The binder covers a mostly β-strand surface of GrlR, a negative regulator of type III secretion, here from Acidobacteriota. Glycines and hydrophobic side chains lie among polar and charged ones on this face, with loops at its edges.

Target: MDGLWTTEFGSSTGIFGGGVAVFRDGKILGGDATYYYIGEYTLTGNAFKATLRISPFIEGAESVFKTVGRDLTLDLEGSLTSKDQAIAQGHPRGTPGLNFGAKLTRRA

Starting design: SIRREIRRLMREVQEIIDELARQINASEAAFNAAGGSLPGKTKNAEEHFELLRSNGEFHRLYRALERLLAAA

This is the structural model for those sequences.
Amino acid sequence: MDGLWTTEFGSSTGIFGGGVAVFRDGKILGGDATYYYIGEYTLTGNAFKATLRISPFIEGAESVFKTVGRDLTLDLEGSLTSKDQAIAQGHPRGTPGLNFGAKLTRRA
Amino acid sequence: SIRREIRRLMREVQEIIDELARQINASEAAFNAAGGSLPGKTKNAEEHFELLRSNGEFHRLYRALERLLAAA
């Protein structure tokens, strides 16, 4: 799964956004215009699981979940759909009823 | 009037958003129920993502109509 990936993502709140992430050696580092991401993943065949902490770096930044000013942890599961494509679904911890989906494309 | 038509469009968009919310909830339930089938979970995740994309598009449209109404 190593590489630089772009992501398109959304939540049940109606916010839809995009970002970038580097996957390497079981670690994820990335960000978008207002949040940065730090996490870990495991890959078994084409299936992956990940835990991703997202944190704001812009004052007043609203997350894809409509939260402001606090870190969130996402639990994700997904699969590689081709060499350069992946799909994921998951949930932020502590926010019942919210869900999250992402589509990822390897660019490098 | 322009305001009346904008409000009508906002109601139509809201109905679509409400239906998408129901479909998103159903899609999450289907994903969780798929259990150990990776192809089934993958297909459900792809459908879920497309619903979230559509939901985002209609939420953006709703907000644009709100701005137009405020300016009218």
């Amino acid at each position: 799964m190593d590489g630089l990936w772009t992501t398109e993502f959304g939540s049940s709140t109606g916010i839809f956004g995009g970002g970038v992430a580097v996957f390497r050696d079981g670690k994820i580092l990335g960000g978008d215009a207002t949040y940065y991401y730090i996490g870990e993943y495991t890959l078994t065949g084409n299936a992956f699981k990940a835990t991703l902490r997202i944190s704001p770096f812009i004052e007043g930044a609203e997350s894809v979940f409509k939260t402001v000013g606090r870190d969130l942890t996402l639990d994700l599961e997904g699969s590689l759909t081709s060499k350069d494509q992946a799909i994921a679904q998951g949930h932020p911890r502590g926010t019942p009823g919210l869900n999250f989906g992402a589509k990822l494309t390897r660019r490098a | 009037s322009i305001r009346r038509e904008i409000r009508r469009l906002m109601r139509e968009v809201q109905e679509i958003i409400d239906e998408l919310a129901r479909q998103i909830n159903a899609s999450e339930a289907a994903f969780n129920a798929a259990g150990g089938s990776l192809p089934g979970k993958t297909k459900n995740a792809e459908e879920h993502f497309e619903l979230l994309r559509s939901n985002g598009e209609f939420h953006r449209l709703y907000r644009a109509l709100e701005r137009l109404l405020a300016a009218a």

The binder is a 72-residue miniprotein that meets this surface with two helices. All structures here are predicted, and the outcomes are computed from them rather than measured. Each variant is compared with the parent, the best design up to that point.

## Variant 1

Binder L52, in helix 2, rests on target G10, S11, F100 and G101. How does L52→D fare?

Result: It ranks far worse, and no reliable binding pose emerges. Glycines expose flat backbone that leucine can cover, whereas a carboxylate there would probably shed water without finding a countercharge.

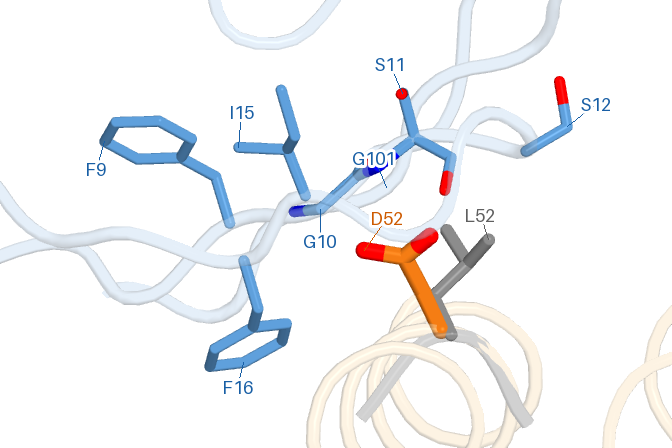
L52→D laid onto the parent's pose near target G10, S11 and G101, with the old side chain gray, the new one orange and target residues blue. In every panel, a dashed line is a polar contact in that particular model; the text follows the consensus of the predictions, so the two can differ.

## Variant 2

Binder T42, in helix 2, hydrogen-bonds to target S79. What follows from T42→I?

Result: Predicted affinity is essentially unchanged, so the parent stays. I42 packs against S79, apparently an adequate substitute for the hydrogen bond, while binder L38 loses touch with target N46 and A47.

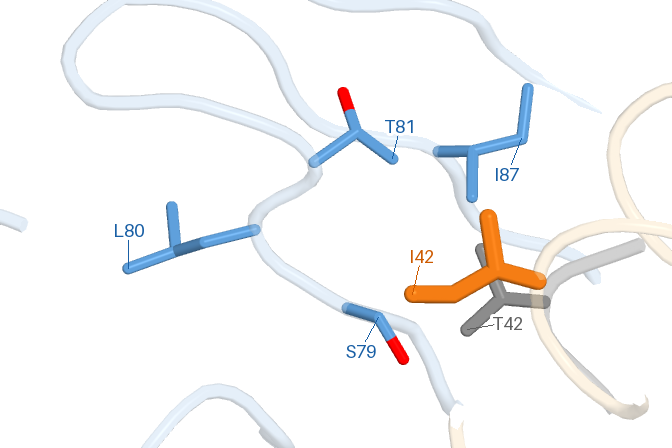
T42→I beside target S79, T81 and I87.

## Variant 3

Binder I24, in helix 1, only grazes target S12 and N99. Does I24→V matter?

Result: The change is expected to reduce affinity. V24 packs on N99, and binder H48 loses its hydrogen bond to that residue. Variant 2 also loses this bond, without penalty, so the cause is unclear.

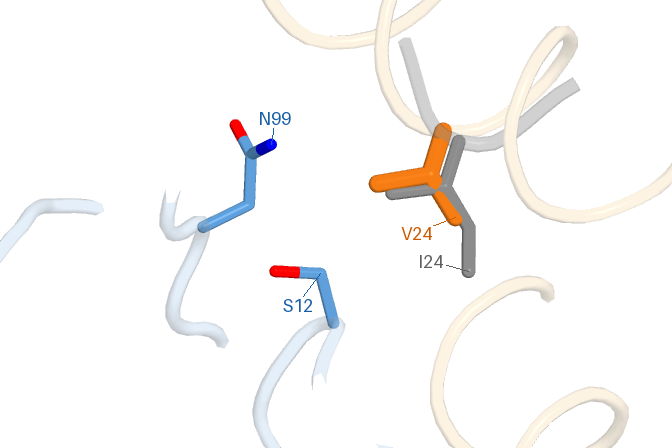
I24→V near target S12 and N99.

## Variant 4

Binder A21, in helix 1, has no lasting contact with the target. What does A21→G do?

Result: This variant outperforms the parent in silico and replaces it. G21 stays off the target too, but binder I24 now packs on target N99, while binder E28 loses its packing and H48 its hydrogen bond there. Glycine usually weakens a helix, so the benefit may come from a subtle repositioning.

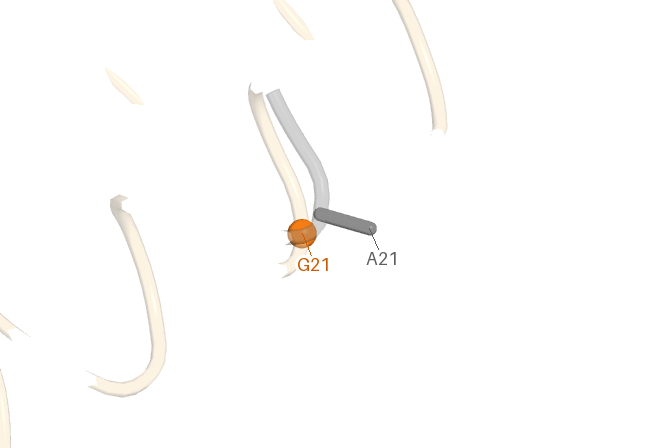
A21→G, with no target residue close enough to draw.

## Variant 5

Binder E46, in helix 2, lies against target I87. What happens with E46→L?

Result: The change is predicted to be severely damaging, leaving the binder without a dependable placement. Leucine might seem a natural partner for isoleucine, but this position may be partly exposed and better served by a polar group.

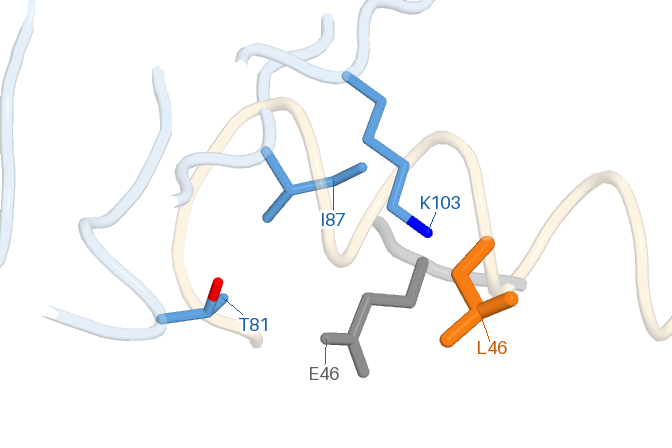
E46→L laid onto the parent's pose near target T81, I87 and K103.

## Variant 6

Binder L52 still covers target G10, S11, F100 and G101. How does L52→I compare?

Result: It is predicted to be tolerated, with no real gain, and is not adopted. I52 keeps G10 and S11 and trades F100 and G101 for target F16. An aliphatic side chain of the same size seems to serve despite different branching.

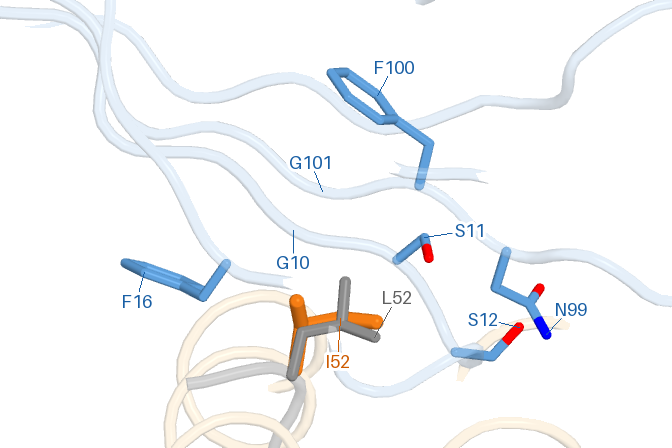
I52 in place of L52 among target G10, S11, F16, F100 and G101.

## Variant 7

Binder A45, in helix 2, packs on target I87. What is the effect of A45→E?

Result: A large loss of affinity is expected, and the model cannot dock the binder with confidence. Glutamate probably crowds a space suited to a methyl group and brings negative charge near target E77.

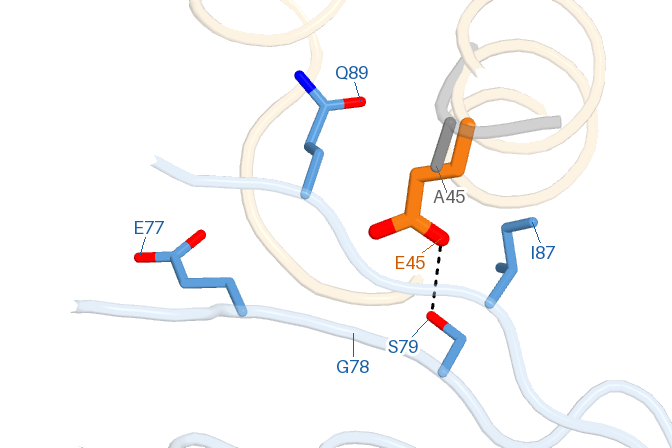
A45→E near target E77, S79, I87 and Q89.

## Variant 8

With binder L52 lying over target G10, S11, F100 and G101, where does L52→F rank?

Result: Far below the parent, with no credible pose. Since leucine and isoleucine both fit, hydrophobicity alone seems insufficient: the rigid ring is likely too bulky this close to the target's backbone.

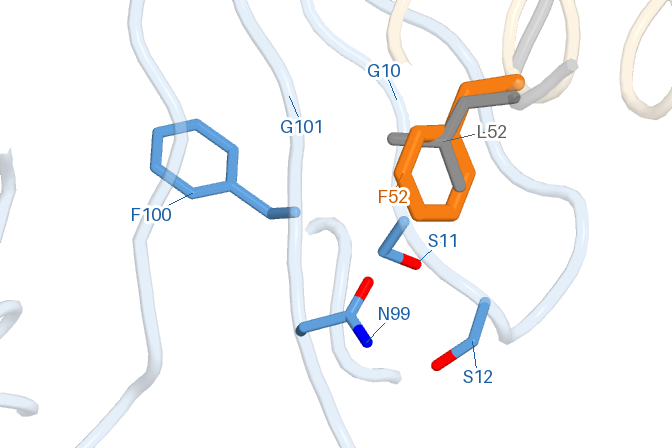
L52→F near target G10, S11, F100 and G101.

## Variant 9

Binder F49, in helix 2, sits among target E8, F16, I87, A102 and K103. How does the complex respond to F49→W?

Result: The change is predicted to destabilize it greatly, and the binding mode becomes uncertain. The larger indole probably overfills a site that phenylalanine already occupies well.

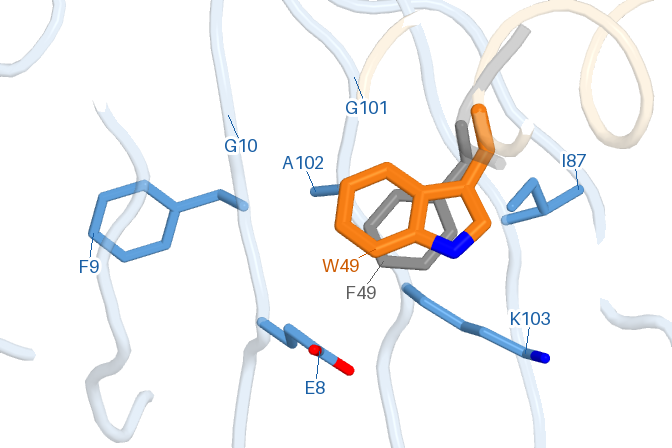
F49→W amid target E8, I87, A102 and K103.

## Variant 10

Binder F31, in helix 1, leans on target E77 and Q89. What comes of F31→R?

Result: It underperforms badly in silico, yielding no trustworthy arrangement of the complex. Arginine could in principle pair with E77, but binder K41 already does. The flat ring probably covers these side chains better than a flexible, charged group can.

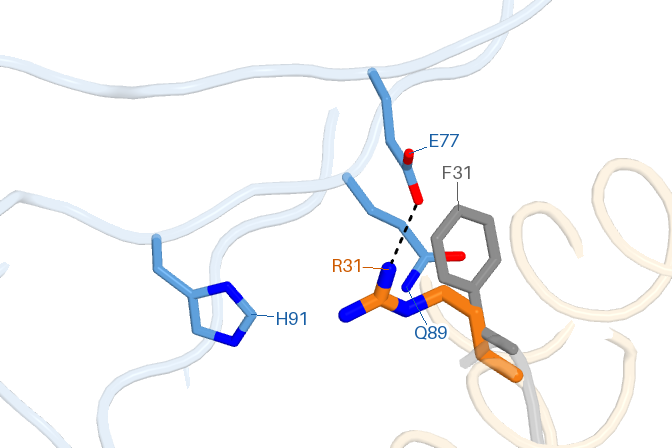
F31→R near target E77, Q89 and H91.

## Variant 11

Binder E28, in helix 1, packs against target H91 and hydrogen-bonds to it. What does E28→D bring?

Result: It is expected to enhance affinity, and becomes the parent. D28 hydrogen-bonds to both Q89 and H91 and packs on N99. The shorter side chain plausibly places its carboxylate between these partners, with less flexibility to lose on binding.

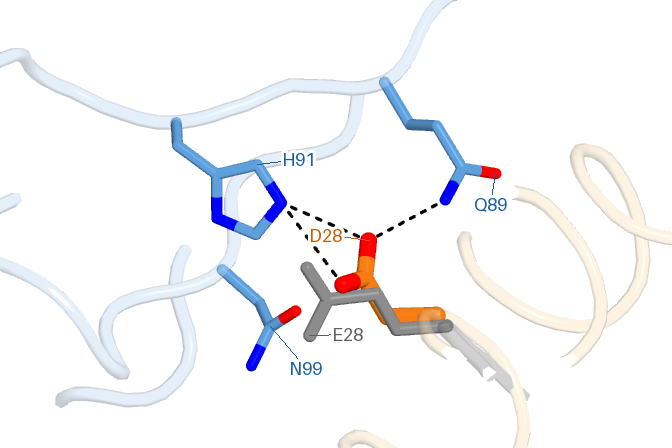
E28→D beside target Q89, H91 and N99.

## Variant 12

Binder S27, in helix 1, makes no persistent target contact. Does S27→T make a difference?

Result: The change is predicted to be advantageous and is carried forward. T27 likewise has no stable partner on the target, so the contacts do not explain the gain.

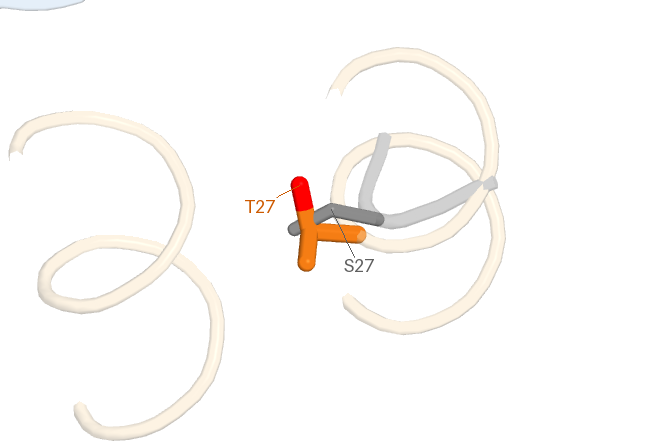
S27→T, with no target residue within drawing range.

## Variant 13

Binder G56, in helix 2, just brushes target G14. How does G56→Q perform?

Result: It ranks worse. Q56 packs on G14 and F16, but binder L52 shifts from target G10 and G101 toward S12 and F16. The added side chain may nudge the helix out of its preferred seat.

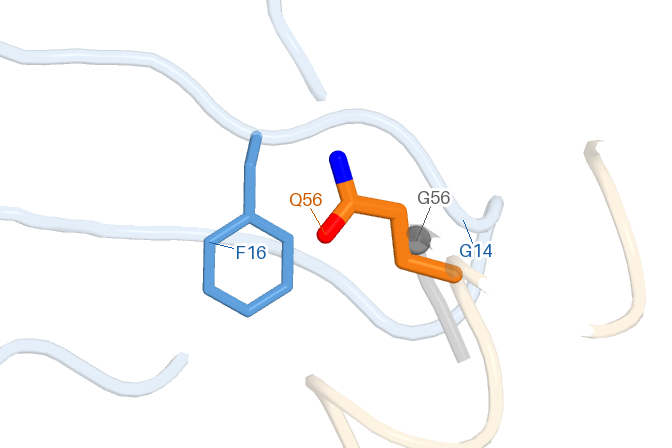
G56→Q next to target G14 and F16.

## Variant 14

Binder H48, in helix 2, packs on target Q89. What is the outcome of H48→R?

Result: Affinity is expected to fall. R48 hydrogen-bonds to target Q89 and the F100 backbone and packs on N99. However, binder N25 loses its hydrogen bond to N99, and binder D28 loses contact with Q89 and N99. Arginine appears to compete for partners that helix 1 already engages.

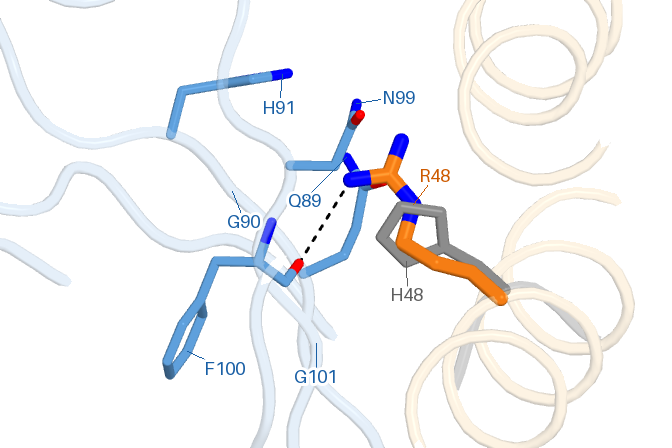
H48→R near target Q89, H91, N99 and F100.

## Variant 15

Binder E46 remains against target I87. What about E46→N?

Result: The ranking hardly moves, and the parent is retained. N46 scarcely reaches I87, while binder H48 regains its hydrogen bond to target N99. Set beside the leucine variant, this suggests that polarity matters more here than charge or close packing.

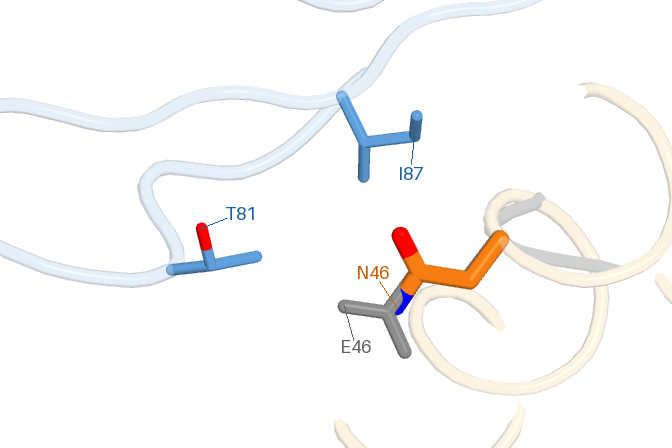
E46→N near target T81 and I87.

## Variant 16

The ring of binder F31 contacts target E77 and Q89. How does F31→Y alter the picture?

Result: It is predicted to destabilize the complex. Y31 keeps both contacts and adds a hydrogen bond to E77, which may not repay the cost of stripping water from the hydroxyl. The penalty is smaller than with arginine, consistent with a preference for a ring.

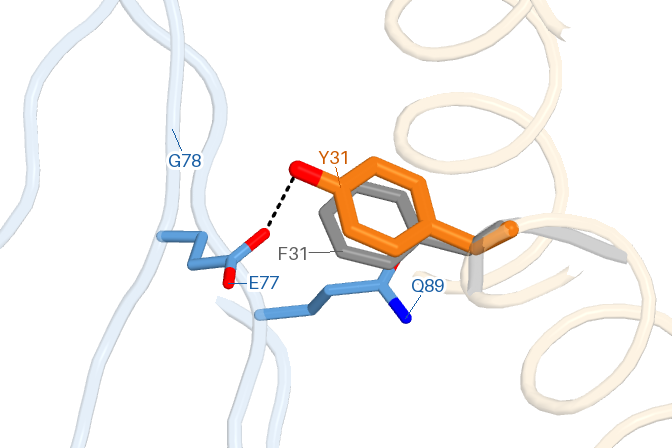
F31→Y beside target E77 and Q89.

## Variant 17

Binder F49 now touches target E8, F16, I87, G101, A102 and K103. Where does F49→L leave the design?

Result: The variant underperforms in silico. L49 keeps these contacts except E8, and binder L52 slips off target G101. A new hydrogen bond from binder N55 to the target S12 backbone does not compensate. Leucine probably underfills the site that tryptophan seems to overfill.

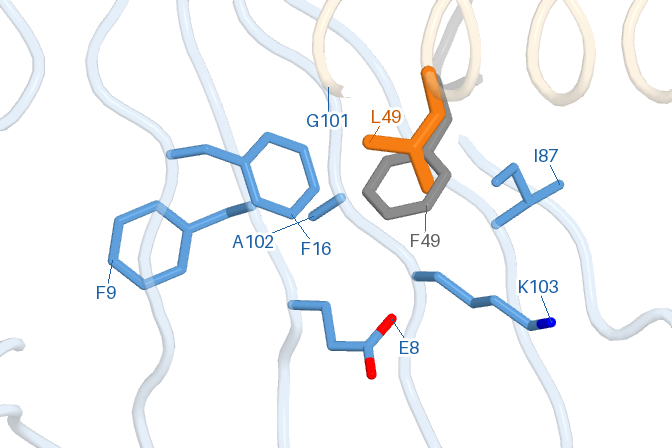
F49→L among target E8, F16, I87, A102 and K103.

## What the target wants

The best design is variant 12, which carries A21→G/S27→T/E28→D. It ranks far better than the starting design, and its interface is predicted with confidence.

Final design: SIRREIRRLMREVQEIIDELGRQINATDAAFNAAGGSLPGKTKNAEEHFELLRSNGEFHRLYRALERLLAAA

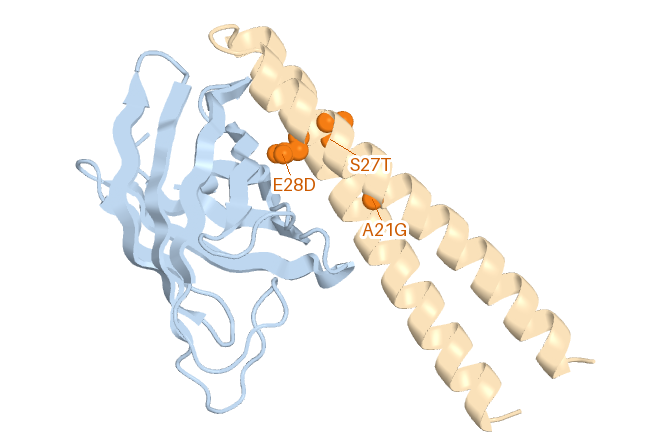
The final complex, target pale blue and binder pale orange, with side chains that differ from the start as orange spheres.

On helix 2, the predictions favor closely sized hydrophobic residues: phenylalanine at binder 49 between target F16 and I87, and leucine or isoleucine at 52 over target G10 and S11. Nearby, they favor alanine at 45, glycine at 56, histidine at 48 and a polar residue at 46. Position 42 accepts threonine or isoleucine. Binder K41 and R53 form salt bridges to target E77 and E8, though neither was varied.

On helix 1, they favor phenylalanine at 31 over target E77 and Q89, aspartate at 28 bonding to Q89 and H91, and isoleucine at 24, which joins binder N25 at target N99. Glycine at 21 and threonine at 27 help in the models without steady target contact.

The predictions argue against charge at 31, 45 or 52, leucine at 46, larger side chains at 49 or 52, and a smaller one at 49. They also disfavor added contacts that displace existing ones, as with arginine at 48 and glutamine at 56.